User: The target is a bacterial SDR family NAD(P)-dependent oxidoreductase.

Target sequence: MDNLDYQVGILKTPETITKDGLDVRFAVNTLAPYLLTHLLLPLMDSNSRVISLSSAAQAPVNPKAMSGETKLADNMEAYSQSKLALTMWSRHMALSHKENWPIFIAVNPGSLLATKMVKEGFGMEGHDINIGVDILLRLSLEDEFKTASGEYYDNDAKRIGPPHQDALNPQKSAAIVQVIEEILNGFT

Starting binder: VPVLITIKSKKAAKKVKKIVKKLLKESDDDDDNEFNAALYKKLKKKKKEKDDEGGPVPIPEGMSSLDEVRSFVKEIIKEAKDDDD

The two are predicted to dock like this:
């Protein structure tokens, strides 16, 4: 088992650099969902929701690491940076609000999902994945979250709560989104 | 891809699910997709209770290339536009 290709993203692979020269954690966890969301906007409206699977693991984003100009040796560091970048663009999109755009919510579905992967790789006990599945269903379907655009739901704390402080800084988030867009335009 | 996206058209959402099911069948290792399978199963139950609305669609995790993302979306948009005509 060399690949952790879950709905929640990629943490560890034998080859961390993609064919495109990008760290796979950023490519899969940050860039692909941004691109997918933008390309699918014509199929969405103001009743639509984009739920981004973030993590409690969030670390300040190095833009050169995201662009592939530098390499990150530590898997958890690369994962944590990719998840903060995802959280930053989710909130940035929500605050940019445009007519007929969906709401955007970032979520830590629970450390219990990571614990299952950790148990198989590191011998630690796993927990019920349905805890993460159930919060994703609530965020996607329940009326209580209709007004939660721009928020981060922390399922370890069972509430809407603050993400890493960088995601609350609009200038830092806009700068990260600009780097994301520059990377994606280089591949168009 | 760690994102759930709600599609506004019930017909477009159905087509996206069909494409997702096809992509998931190409994977033989269910251990790596246990979370996705549980999520997909529960989404099917919830949609039977709200038959007239589109809903969230899980997106396959096997897309690690930006070209694969573009190809996937191009197919979805083509099928959704065919319904609108």
């Amino acid at each position: 088992m060399d690949n952790l290709d879950y709905q929640v993203g990629i943490l560890k692979t034998p080859e961390t650099i993609t064919k495109d020269g990008l760290d796979v954690r950023f490519a899969v966890n940050t860039l692909a969902p941004y691109l997918l969301t933008h390309l699918l906007l014509p199929l969405m409206d103001s009743n639509s929701r984009v739920i981004s699977l973030s993590s409690a693991a969030q670390a300040p984003v190095n833009p050169k690491a995201m662009s592939g100009e530098t390499k990150l040796a530590d898997n958890m560091e690369a994962y944590s940076q990719s998840k903060l970048a995802l959280t930053m663009w989710s909130r940035h999109m929500a605050l940019s609000h445009k007519e007929n755009w969906p709401i955007f919510i970032a979520v830590n579905p629970g450390s219990l999902l990571a614990t299952k992967m950790v148990k198989e790789g590191f011998g630690m006990e796993g927990h019920d994945i349905n805890i993460g599945v159930d919060i994703l269903l609530r965020l996607s379907l329940e009326d209580e979250f209709k007004t939660a655009s721009g928020e981060y739901y922390d399922n370890d704390a069972k509430r809407i709560g603050p993400p890493h402080q960088d995601a609350l800084n609009p200038q830092k988030s806009a700068a990260i989104v600009q780097v994301i867009e520059e990377i994606l335009n280089g591949f168009t | 891809v760690p994102v759930l996206i709600t599609i506004k058209s019930k017909k477009a959402a159905k087509k996206v699910k069909k494409i997702v099911k096809k992509l998931l069948k190409e994977s033989d290792d269910d251990d790596d997709n246990e979370f996705n399978a549980a999520l997909y199963k529960k989404l099917k139950k919830k949609k039977k209770e709200k038959d007239d609305e589109g809903g969230p669609v899980p997106i396959p995790e096997g897309m690690s290339s930006l070209d694969e993302v573009r190809s996937f979306v191009k197919e979805i948009i083509k099928e959704a536009k065919d319904d609108d005509d």

All structures and outcomes here are computed predictions, with no lab measurement behind them.

Can I order L66F without losing predicted binding? The starting binder has no reliable placement, so the contacts of its L66, in helix 3, are unknown.

Advisor: Yes, binding should hold steady. The larger side chain leaves the placement unresolved, and the start remains the running best.

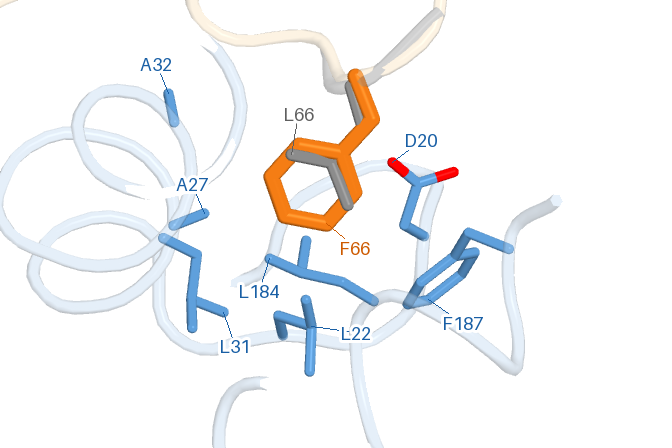
L66F near target L22, L31 and F187, with the old side chain gray, the new one orange and target residues blue. Each close-up shows one of several predicted models, with close polar atoms joined by dashes; only those that persist from model to model count as bonds in the text.

User: If I7Q/A38L/E61R were the only difference, would predicted binding stay the same? These sites, in strand 1, helix 2 and a loop, have no known partners.

Advisor: No, it is predicted to decrease. The binder still finds no convincing position, so no contacts explain the drop.

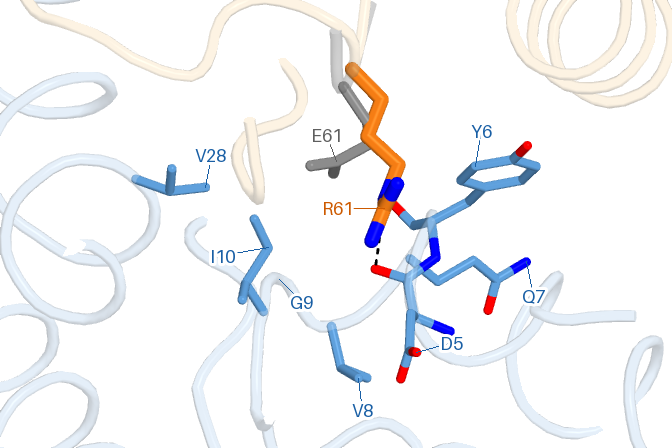
E61R near target Y6, Q7 and V8.

User: Is I5S/D32E/L39I predicted to bind more tightly? The old residues, in strand 1, a loop and helix 2, also lack defined contacts.

Advisor: No, modelled binding is weaker. Docking stays uncertain, leaving the cause unclear.

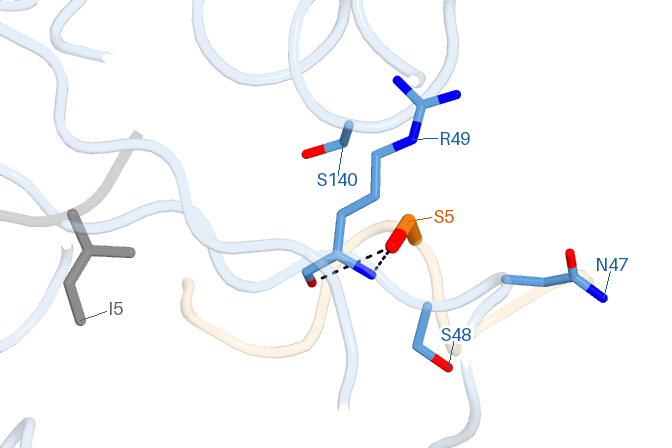
I5S near target S48 and R49, with the old binder laid onto the new pose.

User: Is E34K, in helix 2, harmful or helpful? Binder E34 has no established partner.

Advisor: Neither; it is predicted to be roughly neutral. Reversing the charge yields no dependable pose, so the start stays.

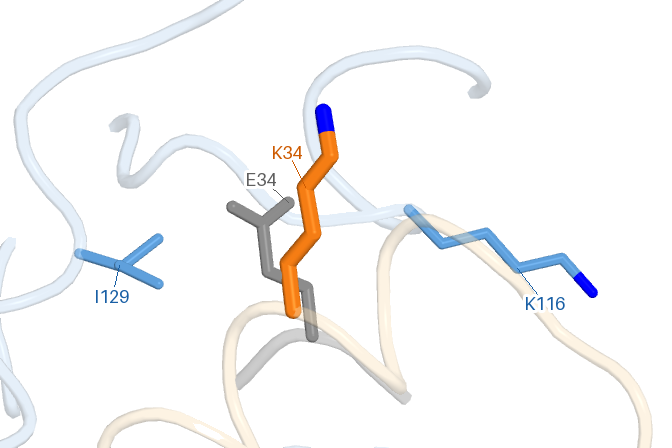
E34K near target K116 and I129.

User: Can I order P2M without losing predicted binding? Binder P2, in strand 1, has no assignable contacts.

Advisor: Yes, binding should improve greatly. The binder now docks convincingly, with M2 resting against target P33 and making a backbone hydrogen bond with target L53. Removing proline's rigid ring may help the strand pair with the target's. This becomes the running best.

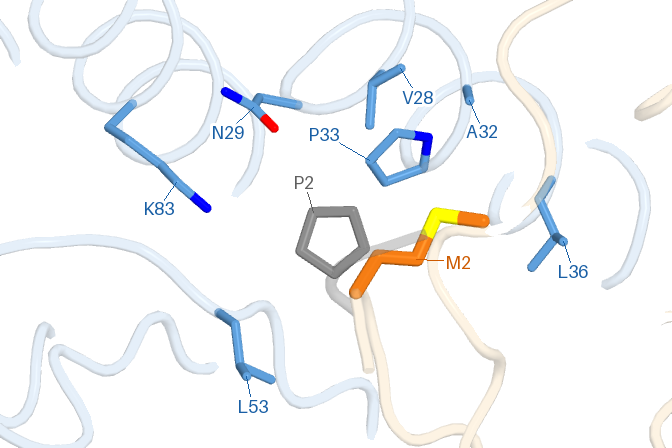
P2M near target P33 and L53.

User: Would adding only L4V/A38E/L66F leave predicted binding unchanged? Binder L4 pairs backbones with target I51 and contacts I51 and L136. A38 grazes target I129 and V133. L66 hydrogen-bonds through its backbone to target D20 and touches L35, L184 and F187.

Advisor: No, it is predicted to increase, and all three edits carry forward. V4 keeps I51 but releases L136, and E38 leans on target V133. F66 loses the D20 bond but adds target L22 and L31. Elsewhere, binder F35 leaves target I129, and binder R70 leaves L184 and T188. Fuller hydrophobic packing may contribute, but no edit can be credited alone.

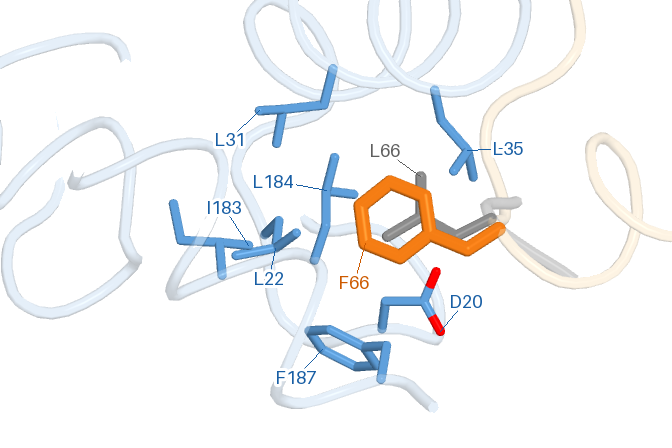
L66F among target L22, L31, L35, L184 and F187.

User: Is V1M/I5P/T6V predicted to bind more tightly than the running best? Binder V1 brushes target L53, I5 sits against M44 and V50, and T6 hydrogen-bonds with S48 and R49.

Advisor: No, modelled binding is weaker. M1 settles onto target L53, but P5 loses V50. V6 keeps its backbone bonds and touches target R49 and S140, yet lacks the hydroxyl that bonded to R49's backbone. Binder V3 gains target P33 and S52, while I76 loses L40. The missing hydroxyl or a proline within the strand could be responsible.

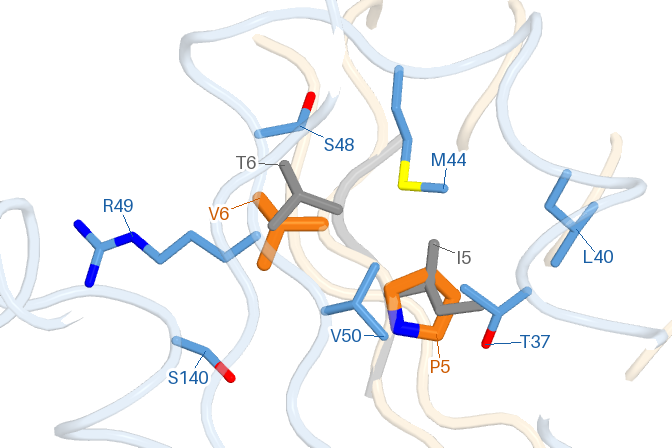
T6V and I5P near target M44, S48, R49 and V50.

User: Is A80V harmful or helpful? Binder A80, in helix 3, only skims target L43.

Advisor: Neither, by prediction. V80 also just skims L43, though binder F35 regains target I129. The site is probably too peripheral to matter much, and the edit is not kept.

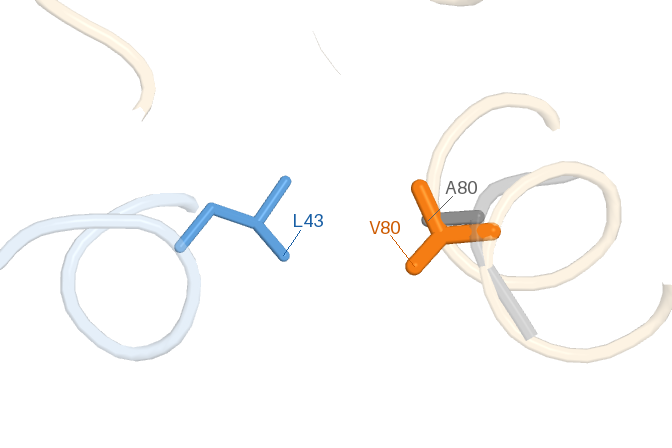
A80V beside target L43.

User: Can I order K8F/E34D/F35Y without losing predicted binding? Binder K8, in a loop, hydrogen-bonds to the backbones of target P42 and L43. E34 touches target I129, and F35 covers G132, V133 and L136.

Advisor: No, binding likely drops sharply, and the pose becomes unreliable. Losing lysine's polar tip or pushing a hydroxyl into a nonpolar patch could each hurt, but the effects cannot be separated.

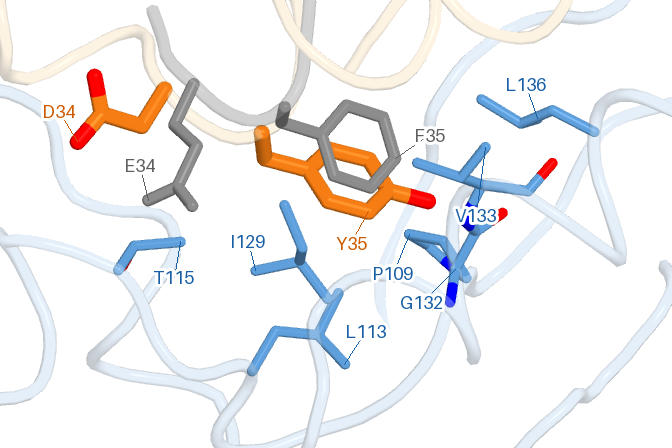
F35Y and E34D near target I129, V133 and L136, with the variant laid onto the earlier pose.

User: With only V3N/R70I/V73I changed, would predicted binding stay the same? Binder V3 lies loosely along target L36, T37 and V50 through L53. In helix 3, R70 touches target L35, and V73 meets L39 and L40.

Advisor: No, it is predicted to fall steeply. N3 remains loosely engaged, I70 adds target F187, and I73 trades L40 for L36. Binder F66 and I77 gain target A27 and L39 respectively, but F66 and V69 lose L35, and I76 loses L40. Helix 3 may have shifted, or asparagine may suit its largely nonpolar surroundings poorly.

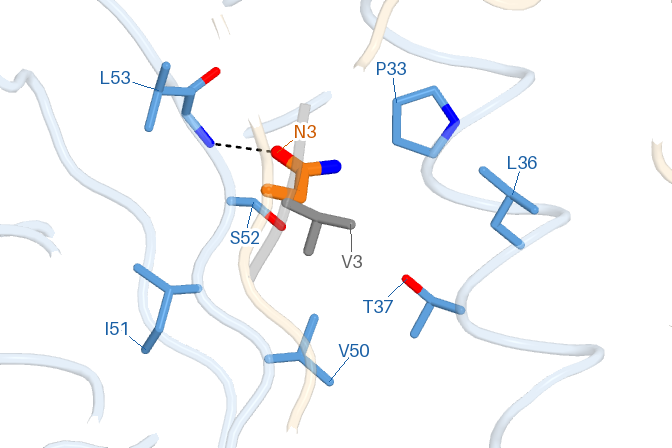
V3N near target P33, I51, S52 and L53.

User: Is M2P/I7F/S65A predicted to bind more tightly? Binder M2 engages target P33 and L53, I7 rests on L43, and loop residue S65 grazes D20.

Advisor: No, modelled binding is far weaker, with no trustworthy placement. Restoring proline is a suspect, since removing it first allowed convincing docking.

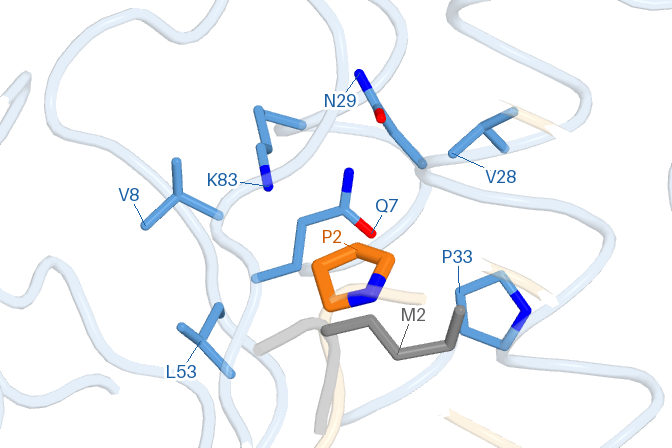
M2P near target P33 and L53.

User: Is V3N/T6V/F66W harmful or helpful? Binder V3 brushes the target strand around I51, T6 bonds with S48 and R49, and F66 nestles among L22, L31, L35, L184 and F187.

Advisor: It is predicted to be very harmful, and docking becomes uncertain. Both strand edits appear in earlier weakened designs, so tryptophan's bulk is not necessarily to blame.

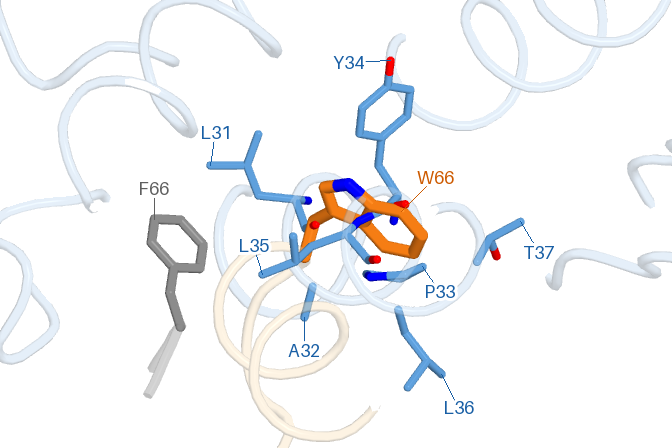
F66W near target L31, A32 and L35, with the variant laid onto the earlier pose.

User: Can I order M2P alone without losing predicted binding? Binder M2 touches target P33 and pairs backbones with L53.

Advisor: No, binding likely drops a great deal. P2 keeps both contacts, so they do not explain the loss. Proline's constrained backbone or shorter reach might, and the result confirms that this position matters by itself.

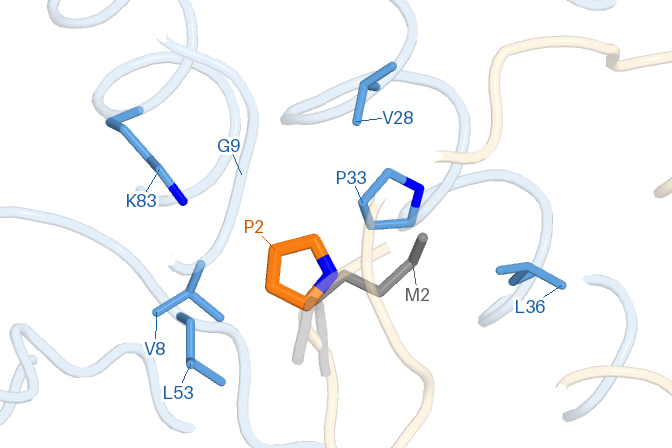
M2P beside target P33, L36 and L53.

User: If I59R were the only difference, would predicted binding stay the same? Binder I59, in strand 2, lies against target L36.

Advisor: No, it is predicted to decrease sharply, with no credible pose left. A long, charged arginine probably cannot replace isoleucine against this hydrophobic surface.

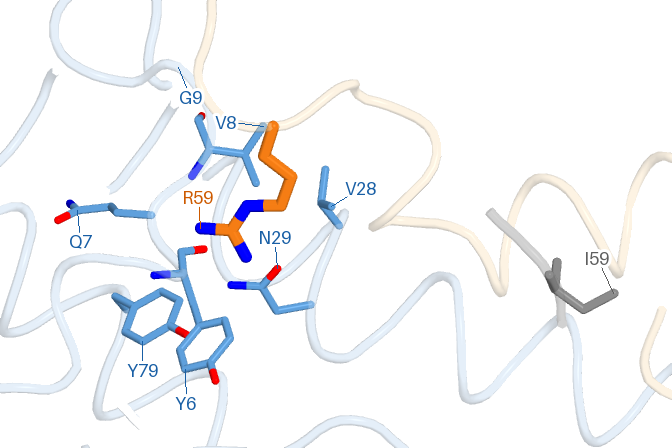
I59R near target V8, V28 and N29, with the variant laid onto the earlier pose.

User: Is V3A/M63I/R70M predicted to bind more tightly? Binder V3 skims target L36, T37 and V50 through L53, loop residue M63 brushes A27, V28 and A32, and R70 touches L35.

Advisor: No, modelled binding is weaker. A3 grazes only target I51 through L53, I63 has no lasting contact, and M70 exchanges L35 for a faint touch on L39. These small packing losses may add up.

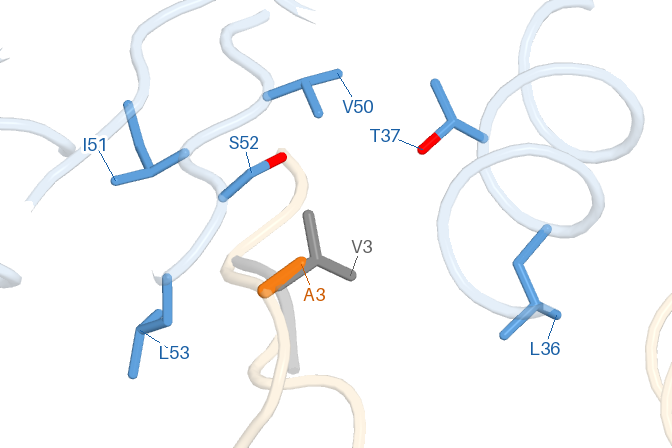
V3A near target L36, V50, I51 and L53.

User: Is I5V/E61A/F66V harmful or helpful? Binder I5 contacts target M44 and V50, E61 grazes V8, and F66 spans L22, L31, L35, L184 and F187.

Advisor: Neither; the prediction is roughly neutral, so the running best stays. V5 keeps both partners, A61 loses contact, and V66 retains only target L35 and F187. Binder V3 gains target S52, while R70 loses L35. An aromatic ring at 66 therefore seems dispensable in this combination.

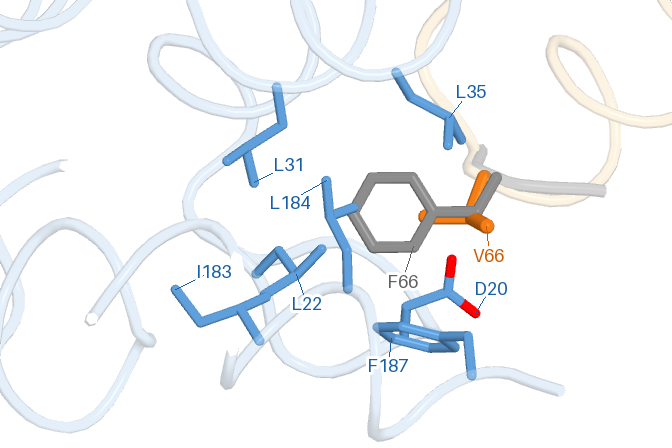
F66V near target L31, L35 and F187.

User: Which design is best overall, and what does this target want?

Advisor: The best is P2M/L4V/A38E/L66F, predicted to bind far better than the start, with a confidently modelled interface.

Final binder: VMVVITIKSKKAAKKVKKIVKKLLKESDDDDDNEFNAELYKKLKKKKKEKDDEGGPVPIPEGMSSFDEVRSFVKEIIKEAKDDDD

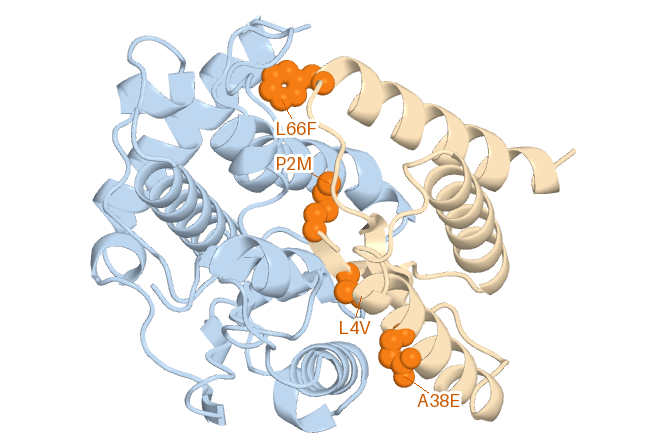
The final complex, with the target pale blue, the binder pale orange and side chains that differ from the start as orange spheres.

The predictions favor a binder strand whose positions 2, 4 and 6 pair backbones with target L53, I51 and R49. Methionine is strongly preferred over proline at 2. Isoleucine or valine suits 5, while keeping V3, T6 and K8 looks prudent, although none is changed alone.

The surrounding interface is mostly hydrophobic. In helix 2, binder F35, L39 and L43 cover target V133, L136, L137 and L141, with binder K42 adding a salt bridge to target D134. Binder I59 rests on target L36. In helix 3, binder F66, V69, F72, V73 and I76 cover the surface around target L35, L36 and L40. Position 66 appears to accept smaller nonpolar residues too, and valine at 80 adds little.

Above all, the predictions favor avoiding proline at 2 and arginine at 59. Combinations that put asparagine at 3, proline at 5 or valine at 6 also fare poorly.